# Fitting a nanobody to a mixed polar and hydrophobic site

A binder at this site had to cover exposed hydrophobic side chains without stranding the polar groups between them. The target, a transcriptional regulator from Hyphomicrobiales, presented phenylalanine and isoleucine on a helix with charged neighbours, followed by a mostly polar loop and a second helix.

Target sequence: MNRFEFIDRTHINPQTLEVWLQEEWLLPNAASTDMEFSDIDVARAALILDLKERLGVNDEGVGVILHLVDQVHGLRQFAASLMSTTSDEAIGKVGSSQL

Starting nanobody: QVQLQESGGGLVQAGGSLRLSCAASGSSISDMIIDWDRQAPGKQRELVATIFLSGYTNYADSVKGRFTISRDNAKNTVYLQMNSLKPEDTAVYYCNAYTHDSSGKLVFYWGQGTQVTVSS

In silico complex, binder last:
């Protein structure tokens, strides 16, 4: 979805969105004419709102939390890749050993 | 090509009411997200209220329950009804509009502002 649709769907004030983009709290994909937003961006915006409004986290804390969330996601993807690669090799070795 | 003209500002006693108007020309407000912000002397601009295409509205905590944003598509005008005014509400109030061009890129328009002064 484009930037205008994202703003209207999430009810984030347009000026607030510009601040969040400058802080890199949201990381939408670049497009030739504007940014491209997805359901991942909607979920991330909801998290930012929850941290600020419900939990009262200050801006510095939001930045730290989002960074740690990104690190956790990166580690989970890496671990999943290792598990898949190890499982494929184990299956191949087991088949070879039974010969 | 889109022009925004604010009006309705002035001097009012504390506890009074004002209604600001933001008349648009060059395009329909039914396709725009409209906000009001304000700037008091020596302070940063502060977002006051926003009205989205769906009619959803947001307000700054400092004005919740006292201010109401609305629109009249027939008059192509957005209003800010300000009740229970306080000296702290003294500022220049600006109307801003957000829309998109034919390629979907965000486009921003702003007005020149209207002065609101609340005496104690």
């Amino acid at each position: 979805m484009n930037r205008f649709e994202f703003i209207d769907r999430t009810h984030i004030n347009p000026q607030t969105l510009e601040v969040w983009l400058q802080e890199e709290w949201l990381l939408p994909n670049a497009a030739s004419t504007d940014m491209e937003f997805s359901d991942i961006d909607v979920a991330r915006a909801a998290l930012i709102l929850d941290l600020k409004e419900r939990l009262g986290v200050n801006d510095e804390g939001v930045g730290v939390i989002l960074h740690l969330v990104d690190q956790v996601h990166g580690l989970r993807q890496f671990a999943a890749s290792l598990m898949s690669t190890t499982s494929d090799e184990a299956i191949g070795k087991v088949g070879s050993s039974q010969l | 090509q889109v022009q925004l003209q604010e009006s309705g500002g002035g001097l009012v006693q504390a506890g009074g009411s004002l209604r600001l108007s933001c008349a648009a020309s060059g395009s329909s407000i039914s396709d725009m997200i409209i906000d009001w912000d304000r700037q008091a002397p020596g302070k940063q601009r502060e977002l006051v209220a926003t009205i989205f295409l769906s009619g959803y509205t947001n307000y700054a905590d400092s004005v919740k329950g006292r201010f109401t944003i609305s629109r009249d598509n027939a008059k192509n005008t957005v209003y800010l009804q300000m009740n229970s005014l306080k000296p702290e509400d003294t500022a220049v109030y600006y109307c801003n509009a957000y829309t998109h061009d034919s390629s979907g890129k965000l486009v921003f328009y702003w007005g020149q502002g209207t002065q609101v002064t609340v005496s104690s």

Numbering is sequential along each chain, rather than by an antibody scheme, and every edit was in the binder. All structures and binding effects were computed, and none was measured.

Initially, the binder's CDR1 and CDR3 covered target Phe4 and Ile7, CDR2 lay against target His11, and polar side chains hydrogen-bonded to target Asn13 and Gln15. This design served as the first lead.

## Y56F/G104I

Tyr56 packed against target His11, while Gly104 grazed target Asn2 and Asp34. The mutant was predicted to grip less firmly than the current lead. It had no reliable pose, leaving the lost hydroxyl and the added bulk both possible causes.

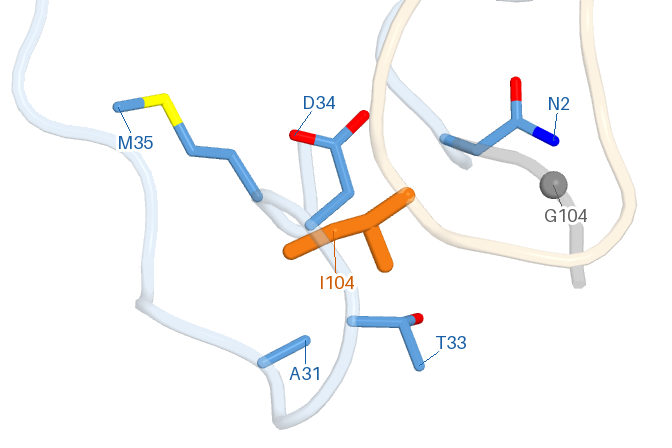
G104I overlaid on the earlier pose near target Asn2, Thr33 and Asp34, with the old side chain gray, the new one orange and the target blue. Each close-up shows one of several predicted models, with close polar atoms joined by dashes; the text follows the consensus of the predictions, so the two can differ.

## L53K/S54T/Y56V

Leu53 lay against target Phe4 and Asp8, with a backbone hydrogen bond to the latter. Ser54 brushed target Asp8 and His11, and Tyr56 leaned on that histidine. Modelled binding was far less favorable, with no dependable pose. Lysine may have been a poor cover for Phe4, though three simultaneous edits obscured the cause.

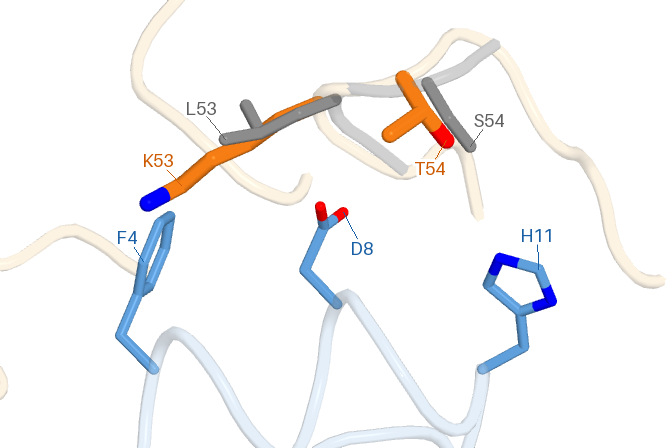
L53K/S54T overlaid on the earlier pose beside target Phe4, Asp8 and His11.

## I33V/H100Q

Ile33 touched target Phe4, Ile7 and Asp8, and His100 also met Phe4. The predicted hold was firmer, and this mutant became the current lead. Val33 retained only Phe4, while Gln100 kept that contact and hydrogen-bonded to target Asn2. The new bond or a roomier fit could have explained the gain.

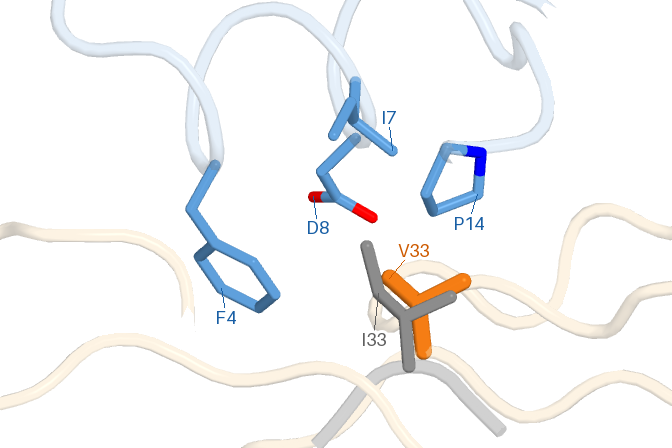
I33V beside target Phe4, Ile7, Asp8 and Pro14.

## S54D/L106F

Ser54 skimmed target Asp8 and His11, while Leu106 covered target Arg3, Phe4 and Ile7. The computed verdict was a gain, and both edits were kept. Asp54 packed and hydrogen-bonded against His11, and Phe106 met the same partners as leucine. A carboxylate for the histidine and a broader hydrophobic face plausibly outweighed the loss of binder Leu53's backbone bond.

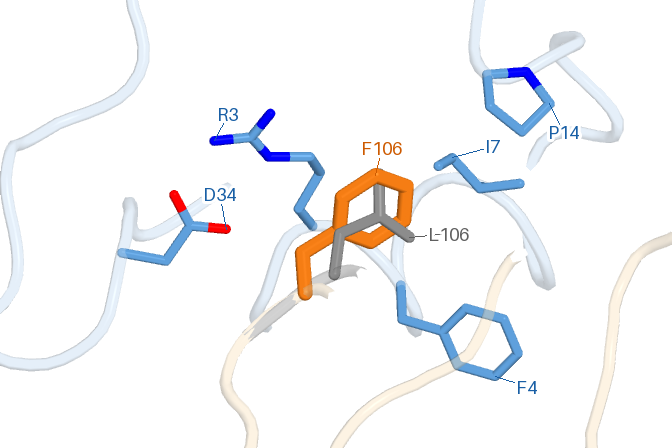
L106F against target Arg3, Phe4 and Ile7.

## Y56Q/Y98R

Tyr56 rested on target His11. Tyr98 packed on target Pro14 and hydrogen-bonded to Gln15. The pair was predicted to lower affinity. The pose shifted, Gln56 found no stable partner, and Arg98 lay against target Met35, close to target Arg3. Lost ring packing and charge repulsion may both have contributed.

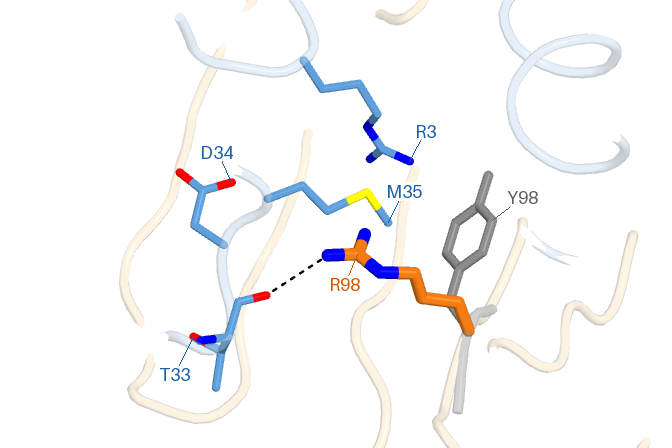
Y98R near target Arg3 and Met35, with the old binder overlaid on the new pose.

## N58D/K105Q/F108D

Asn58 hydrogen-bonded to the backbone of target His11, Lys105 grazed target Thr33, and Phe108 had no lasting contact. These edits boosted predicted binding and were carried forward. Asp58 gave up its bond and Asp108 stayed clear, but Gln105 bonded to the backbone of target Thr33, and binder Phe52 reached target Asn13. Those additions may have paid for the loss.

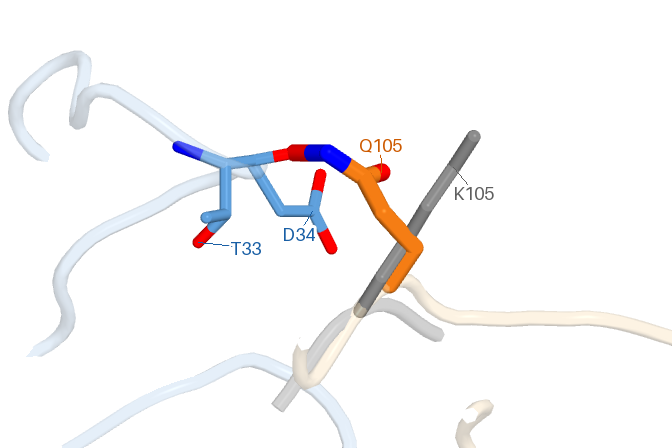
K105Q beside target Thr33 and Asp34.

## Y98R/F106Y

Tyr98 engaged target Pro14 and Gln15, while Phe106 by now spanned target Arg3, Phe4, Ile7 and Pro14. The predicted grip was much weaker than the current lead's. Arg98 kept only Pro14, Tyr106 lost it, and binder Asp35 stopped bonding to Gln15. Added polarity probably suited this partly hydrophobic surface poorly.

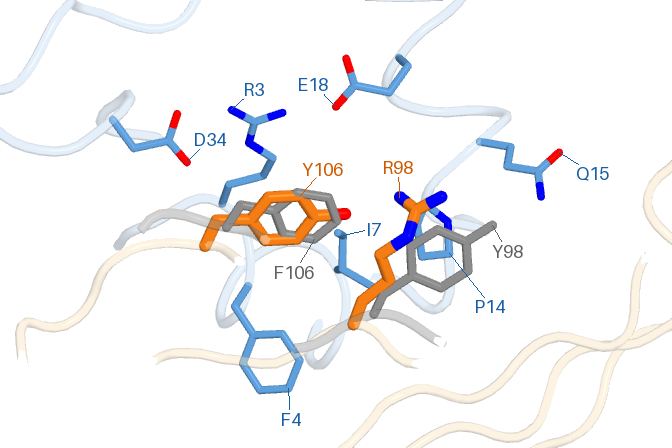
Y98R/F106Y around target Arg3, Phe4, Ile7, Pro14 and Gln15.

## F52L/Y56F

Phe52 spread across target Ile7, His11, Ile12 and Asn13, with Tyr56 alongside at His11. The mutant bound far less favorably in the model, and no pose was trustworthy. Leucine may have covered too little of this stretch, although Y56F had also appeared in an earlier loss.

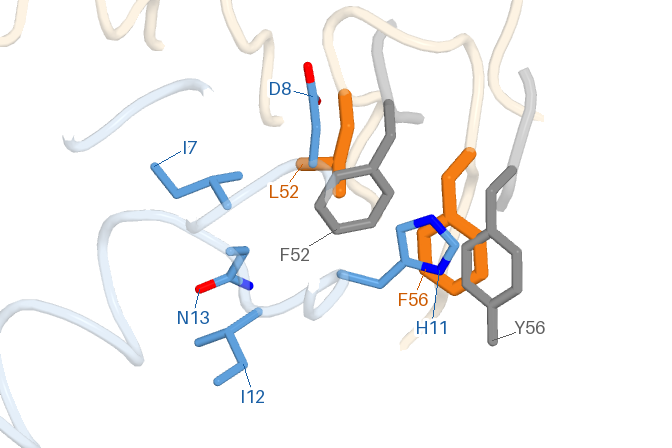
F52L/Y56F near target Ile7, His11, Ile12 and Asn13.

## D31N/F52V/F106Y

Asp31 brushed target Phe4, Phe52 bridged the target's helix and loop, and Phe106 covered its Arg3, Phe4, Ile7 and Pro14. The computed hold was much looser, and the pose uncertain. Shrinking residue 52 and adding a hydroxyl at 106 both echoed earlier losses, so neither could be singled out.

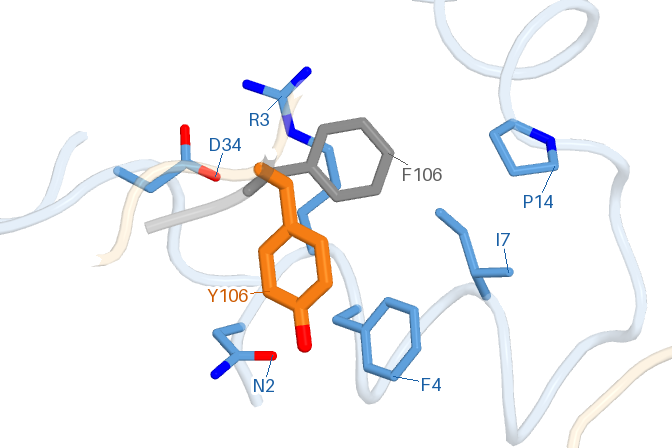
F106Y overlaid on the earlier pose near target Arg3, Phe4, Ile7 and Pro14.

## L53F/F106L

Leu53 touched target Phe4 and Asp8, and Phe106 reached from target Arg3 to Pro14. The prediction was a loss. Phe53 only grazed Asp8, Leu106 fell short of Pro14, and binder Asp54 came close to the like-charged Asp8. Thinner packing and repulsion were both plausible costs.

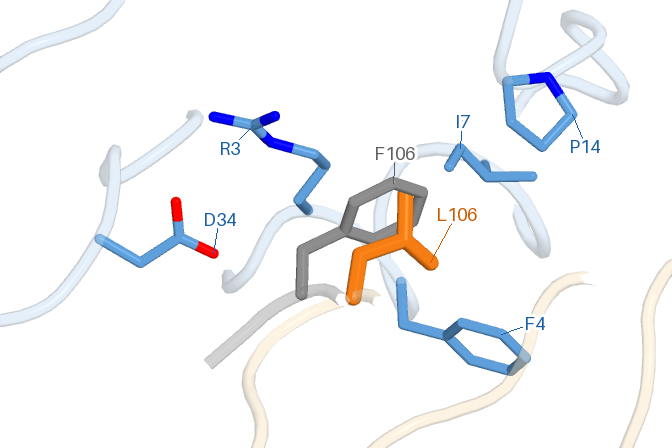
F106L beside target Arg3, Phe4, Ile7 and Pro14.

## D31S/F52M

Asp31 sat at the edge of target Phe4, while Phe52 contacted target Ile7 and His11 through Asn13. Predicted affinity fell sharply. Ser31 remained marginal, but Met52 lost Ile12 and Asn13, suggesting that a flexible chain could not replace the flat ring.

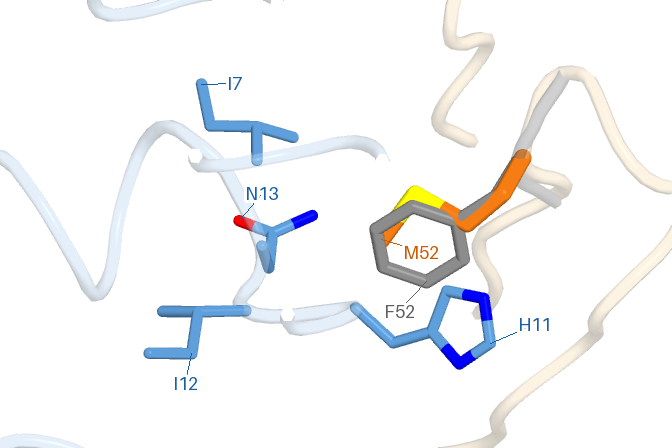
F52M near target Ile7, His11, Ile12 and Asn13.

## D35V/N96S

Asp35 hydrogen-bonded to target Asn13 and Gln15, and Asn96 just reached Gln15. The edits left modelled binding about as it was and were not kept. Val35 packed on target Pro14, while Ser96 bonded to Gln15 and binder Leu47 packed against it. These contacts apparently offset the lost aspartate bonds and slightly reduced packing by binder Phe52 and Phe106.

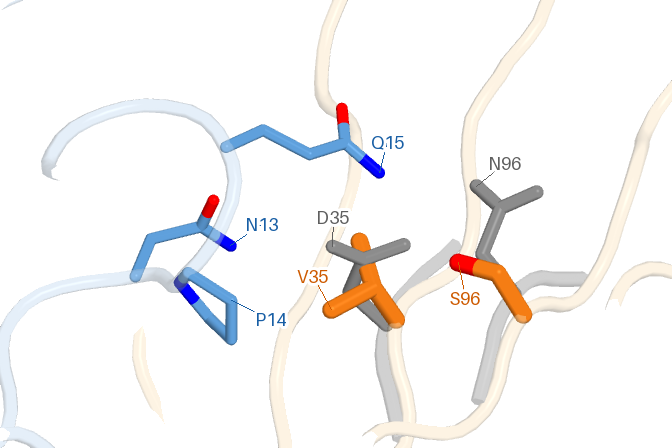
D35V/N96S beside target Asn13, Pro14 and Gln15.

## Y98L/T99P

Tyr98 met target Pro14 and Gln15, while Thr99 skimmed target Phe4. The mutant was expected to grip far less firmly. Leu98 traded Gln15 for Phe4, and Pro99 stayed peripheral. Binder Gln100 lost its bond to target Asn2, and Phe106 left target Phe4 and Ile7, perhaps because proline distorted CDR3.

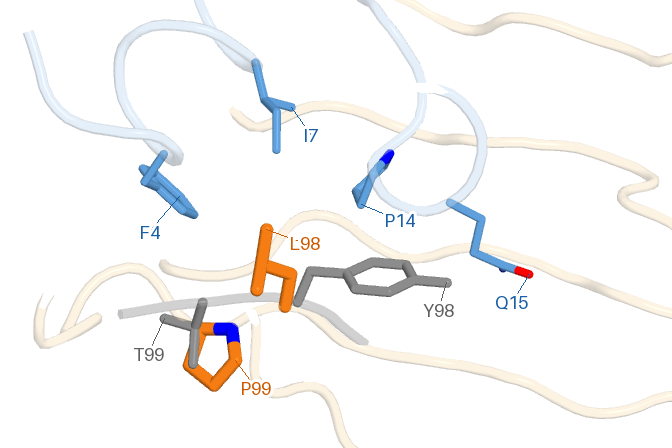
Y98L/T99P near target Phe4, Ile7, Pro14 and Gln15.

## D31S/Y56V

Asp31 grazed target Phe4, and Tyr56 packed on target His11. Computed binding was about as favorable as before, and the current lead stayed. Ser31 and Val56 preserved those contacts, so a ring at 56 appeared dispensable. The result also pointed to F52M as the main cost in D31S/F52M.

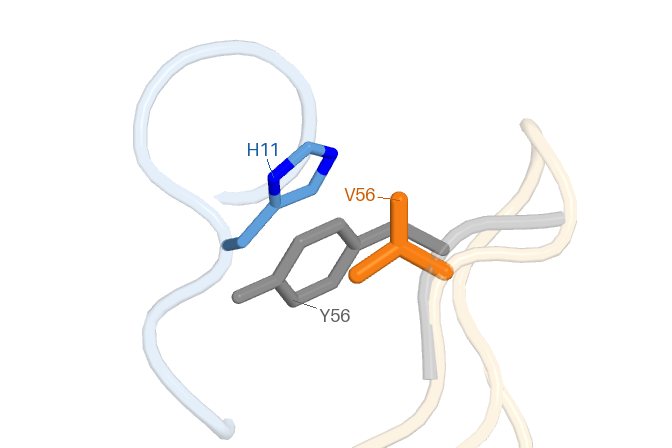
Y56V against target His11.

## Y98F/V107I

Tyr98 lay on target Pro14 and hydrogen-bonded to Gln15, whereas Val107 had no consistent partner. The predicted hold was firmer, making this the current lead. Phe98 packed on both Pro14 and Gln15, although binder Phe106 lost Pro14. Ile107 stayed off the target, suggesting that the ring mattered more than its hydroxyl, though an indirect effect of V107I remained possible.

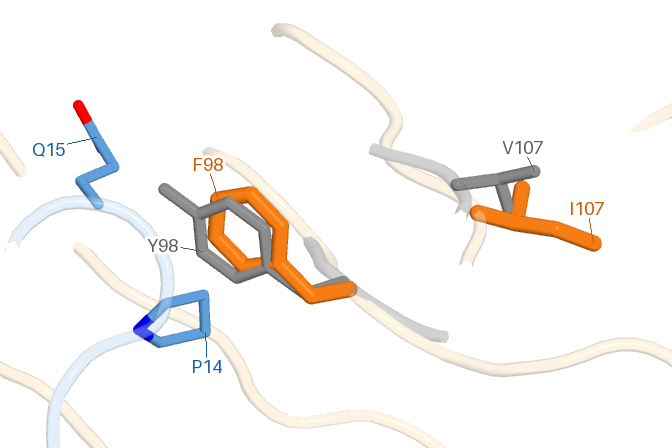
Y98F/V107I with target Pro14 and Gln15.

## D31N/V33I/F106L

Asp31 bordered target Phe4, Val33 now touched target Phe4 and Pro14, and Phe106 covered target Arg3, Phe4 and Ile7. The computed result was a large loss. Ile33 exchanged Pro14 for Ile7, while Asn31 and Leu106 kept the same partners. These small shifts did not explain the size of the drop, but two edits had reversed parts of earlier gains.

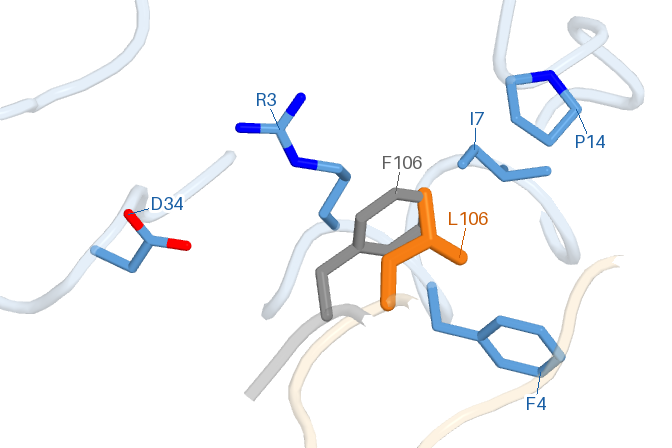
F106L near target Arg3, Phe4 and Ile7.

## T99L/F106W

Thr99 lightly touched target Phe4, and Phe106 lay across target Arg3, Phe4 and Ile7. The pair was predicted to lower affinity greatly. Leu99, Trp106 and binder Val33 all lost Phe4, and Gln100's bond to target Asn2 disappeared, despite a new bond from binder Asn96 to target Gln15. The added bulk may have pushed the loops away.

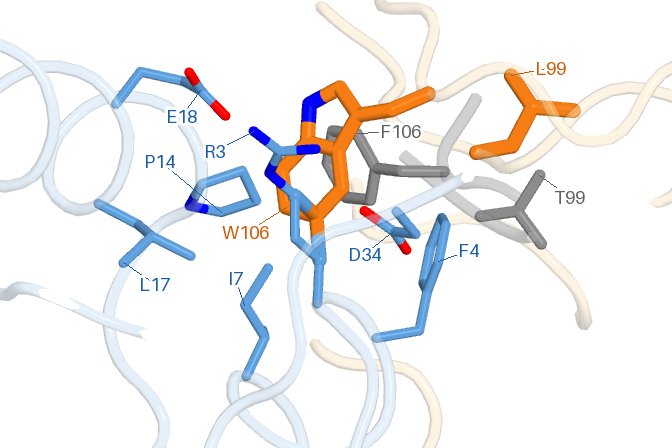
T99L/F106W around target Arg3, Phe4, Ile7 and Pro14.

## D54I/F98H

Asp54 packed and hydrogen-bonded against target His11, while Phe98 covered target Pro14 and Gln15. The edits greatly reduced predicted binding and left no credible pose. Isoleucine could not supply the side-chain bond, and histidine offered a smaller, more polar ring. Either might have been responsible.

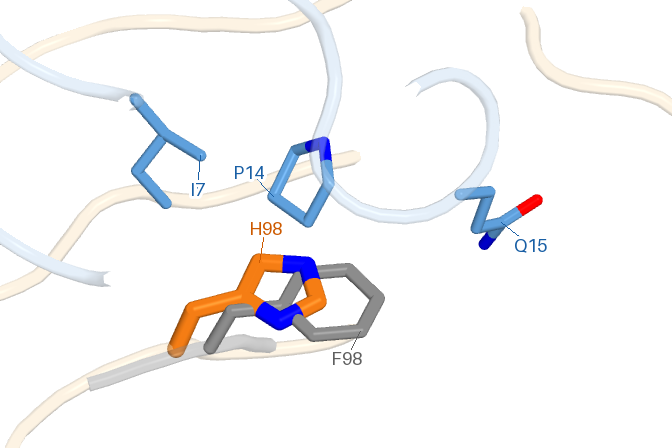
F98H near target Ile7, Pro14 and Gln15.

## F52L/Y56S/Q100F

Phe52 spanned target Ile7 and His11 through Asn13, Tyr56 touched His11, and Gln100 bonded to target Asn2 while packing on Phe4. The modelled grip was far weaker, with no settled pose. Losing the ring at 52 matched earlier results, though the other edits may have added to the cost.

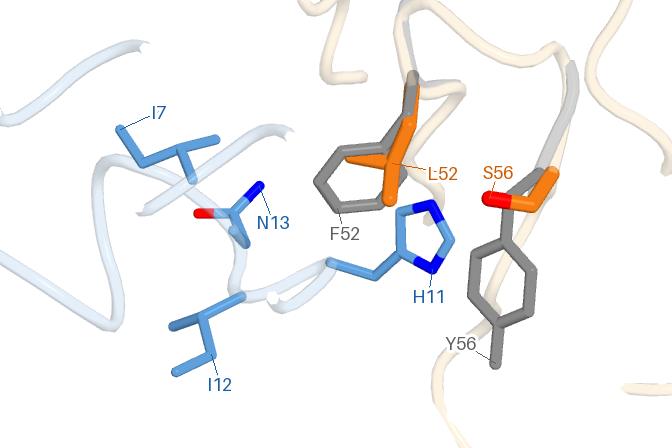
F52L/Y56S overlaid on the earlier pose near target Ile7, His11, Ile12 and Asn13.

## The final design

The best design was the Y98F/V107I mutant, which also carried I33V/H100Q, S54D/L106F and N58D/K105Q/F108D. It was predicted to bind far better than the start, with a confidently modelled interface.

Final sequence: QVQLQESGGGLVQAGGSLRLSCAASGSSISDMVIDWDRQAPGKQRELVATIFLDGYTDYADSVKGRFTISRDNAKNTVYLQMNSLKPEDTAVYYCNAFTQDSSGQFIDYWGQGTQVTVSS

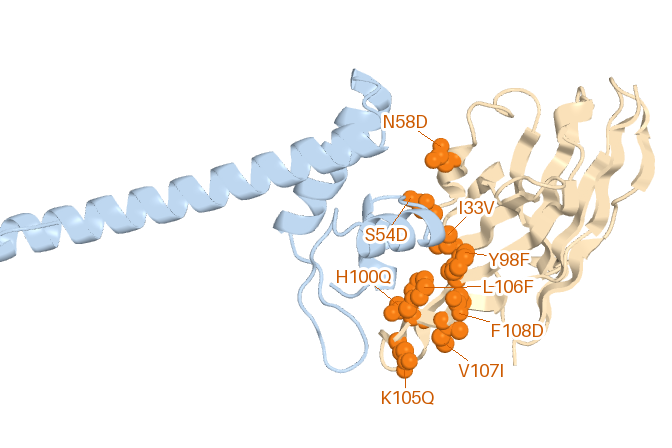
The final complex, with the target pale blue, the binder pale orange and side chains changed from the start as orange spheres.

## What this target wants

The predictions favored three binder phenylalanines: Phe52 across target Ile7 and His11 through Asn13, Phe98 on target Pro14 and Gln15, and Phe106 over target Arg3, Phe4 and Ile7. Aliphatic Val33 and Leu53 completed the cover of target Phe4.

Around that packing, they favored hydrogen-bonding side chains: binder Asp54 for target His11, Gln100 for target Asn2, and Asp35, Asp37 and Thr50 for target Asn13 and Gln15. Binder positions 31 and 56 tolerated serine and valine together, and valine could replace Asp35 when accompanied by Ser96.

The predictions disfavored mutants with an aliphatic residue at 52, arginine, histidine or leucine at 98, leucine, tyrosine or tryptophan at 106, or proline or leucine at 99. Because edits always came in groups, these preferences were inferred from patterns, most consistently the large loss that accompanied every replacement of Phe52.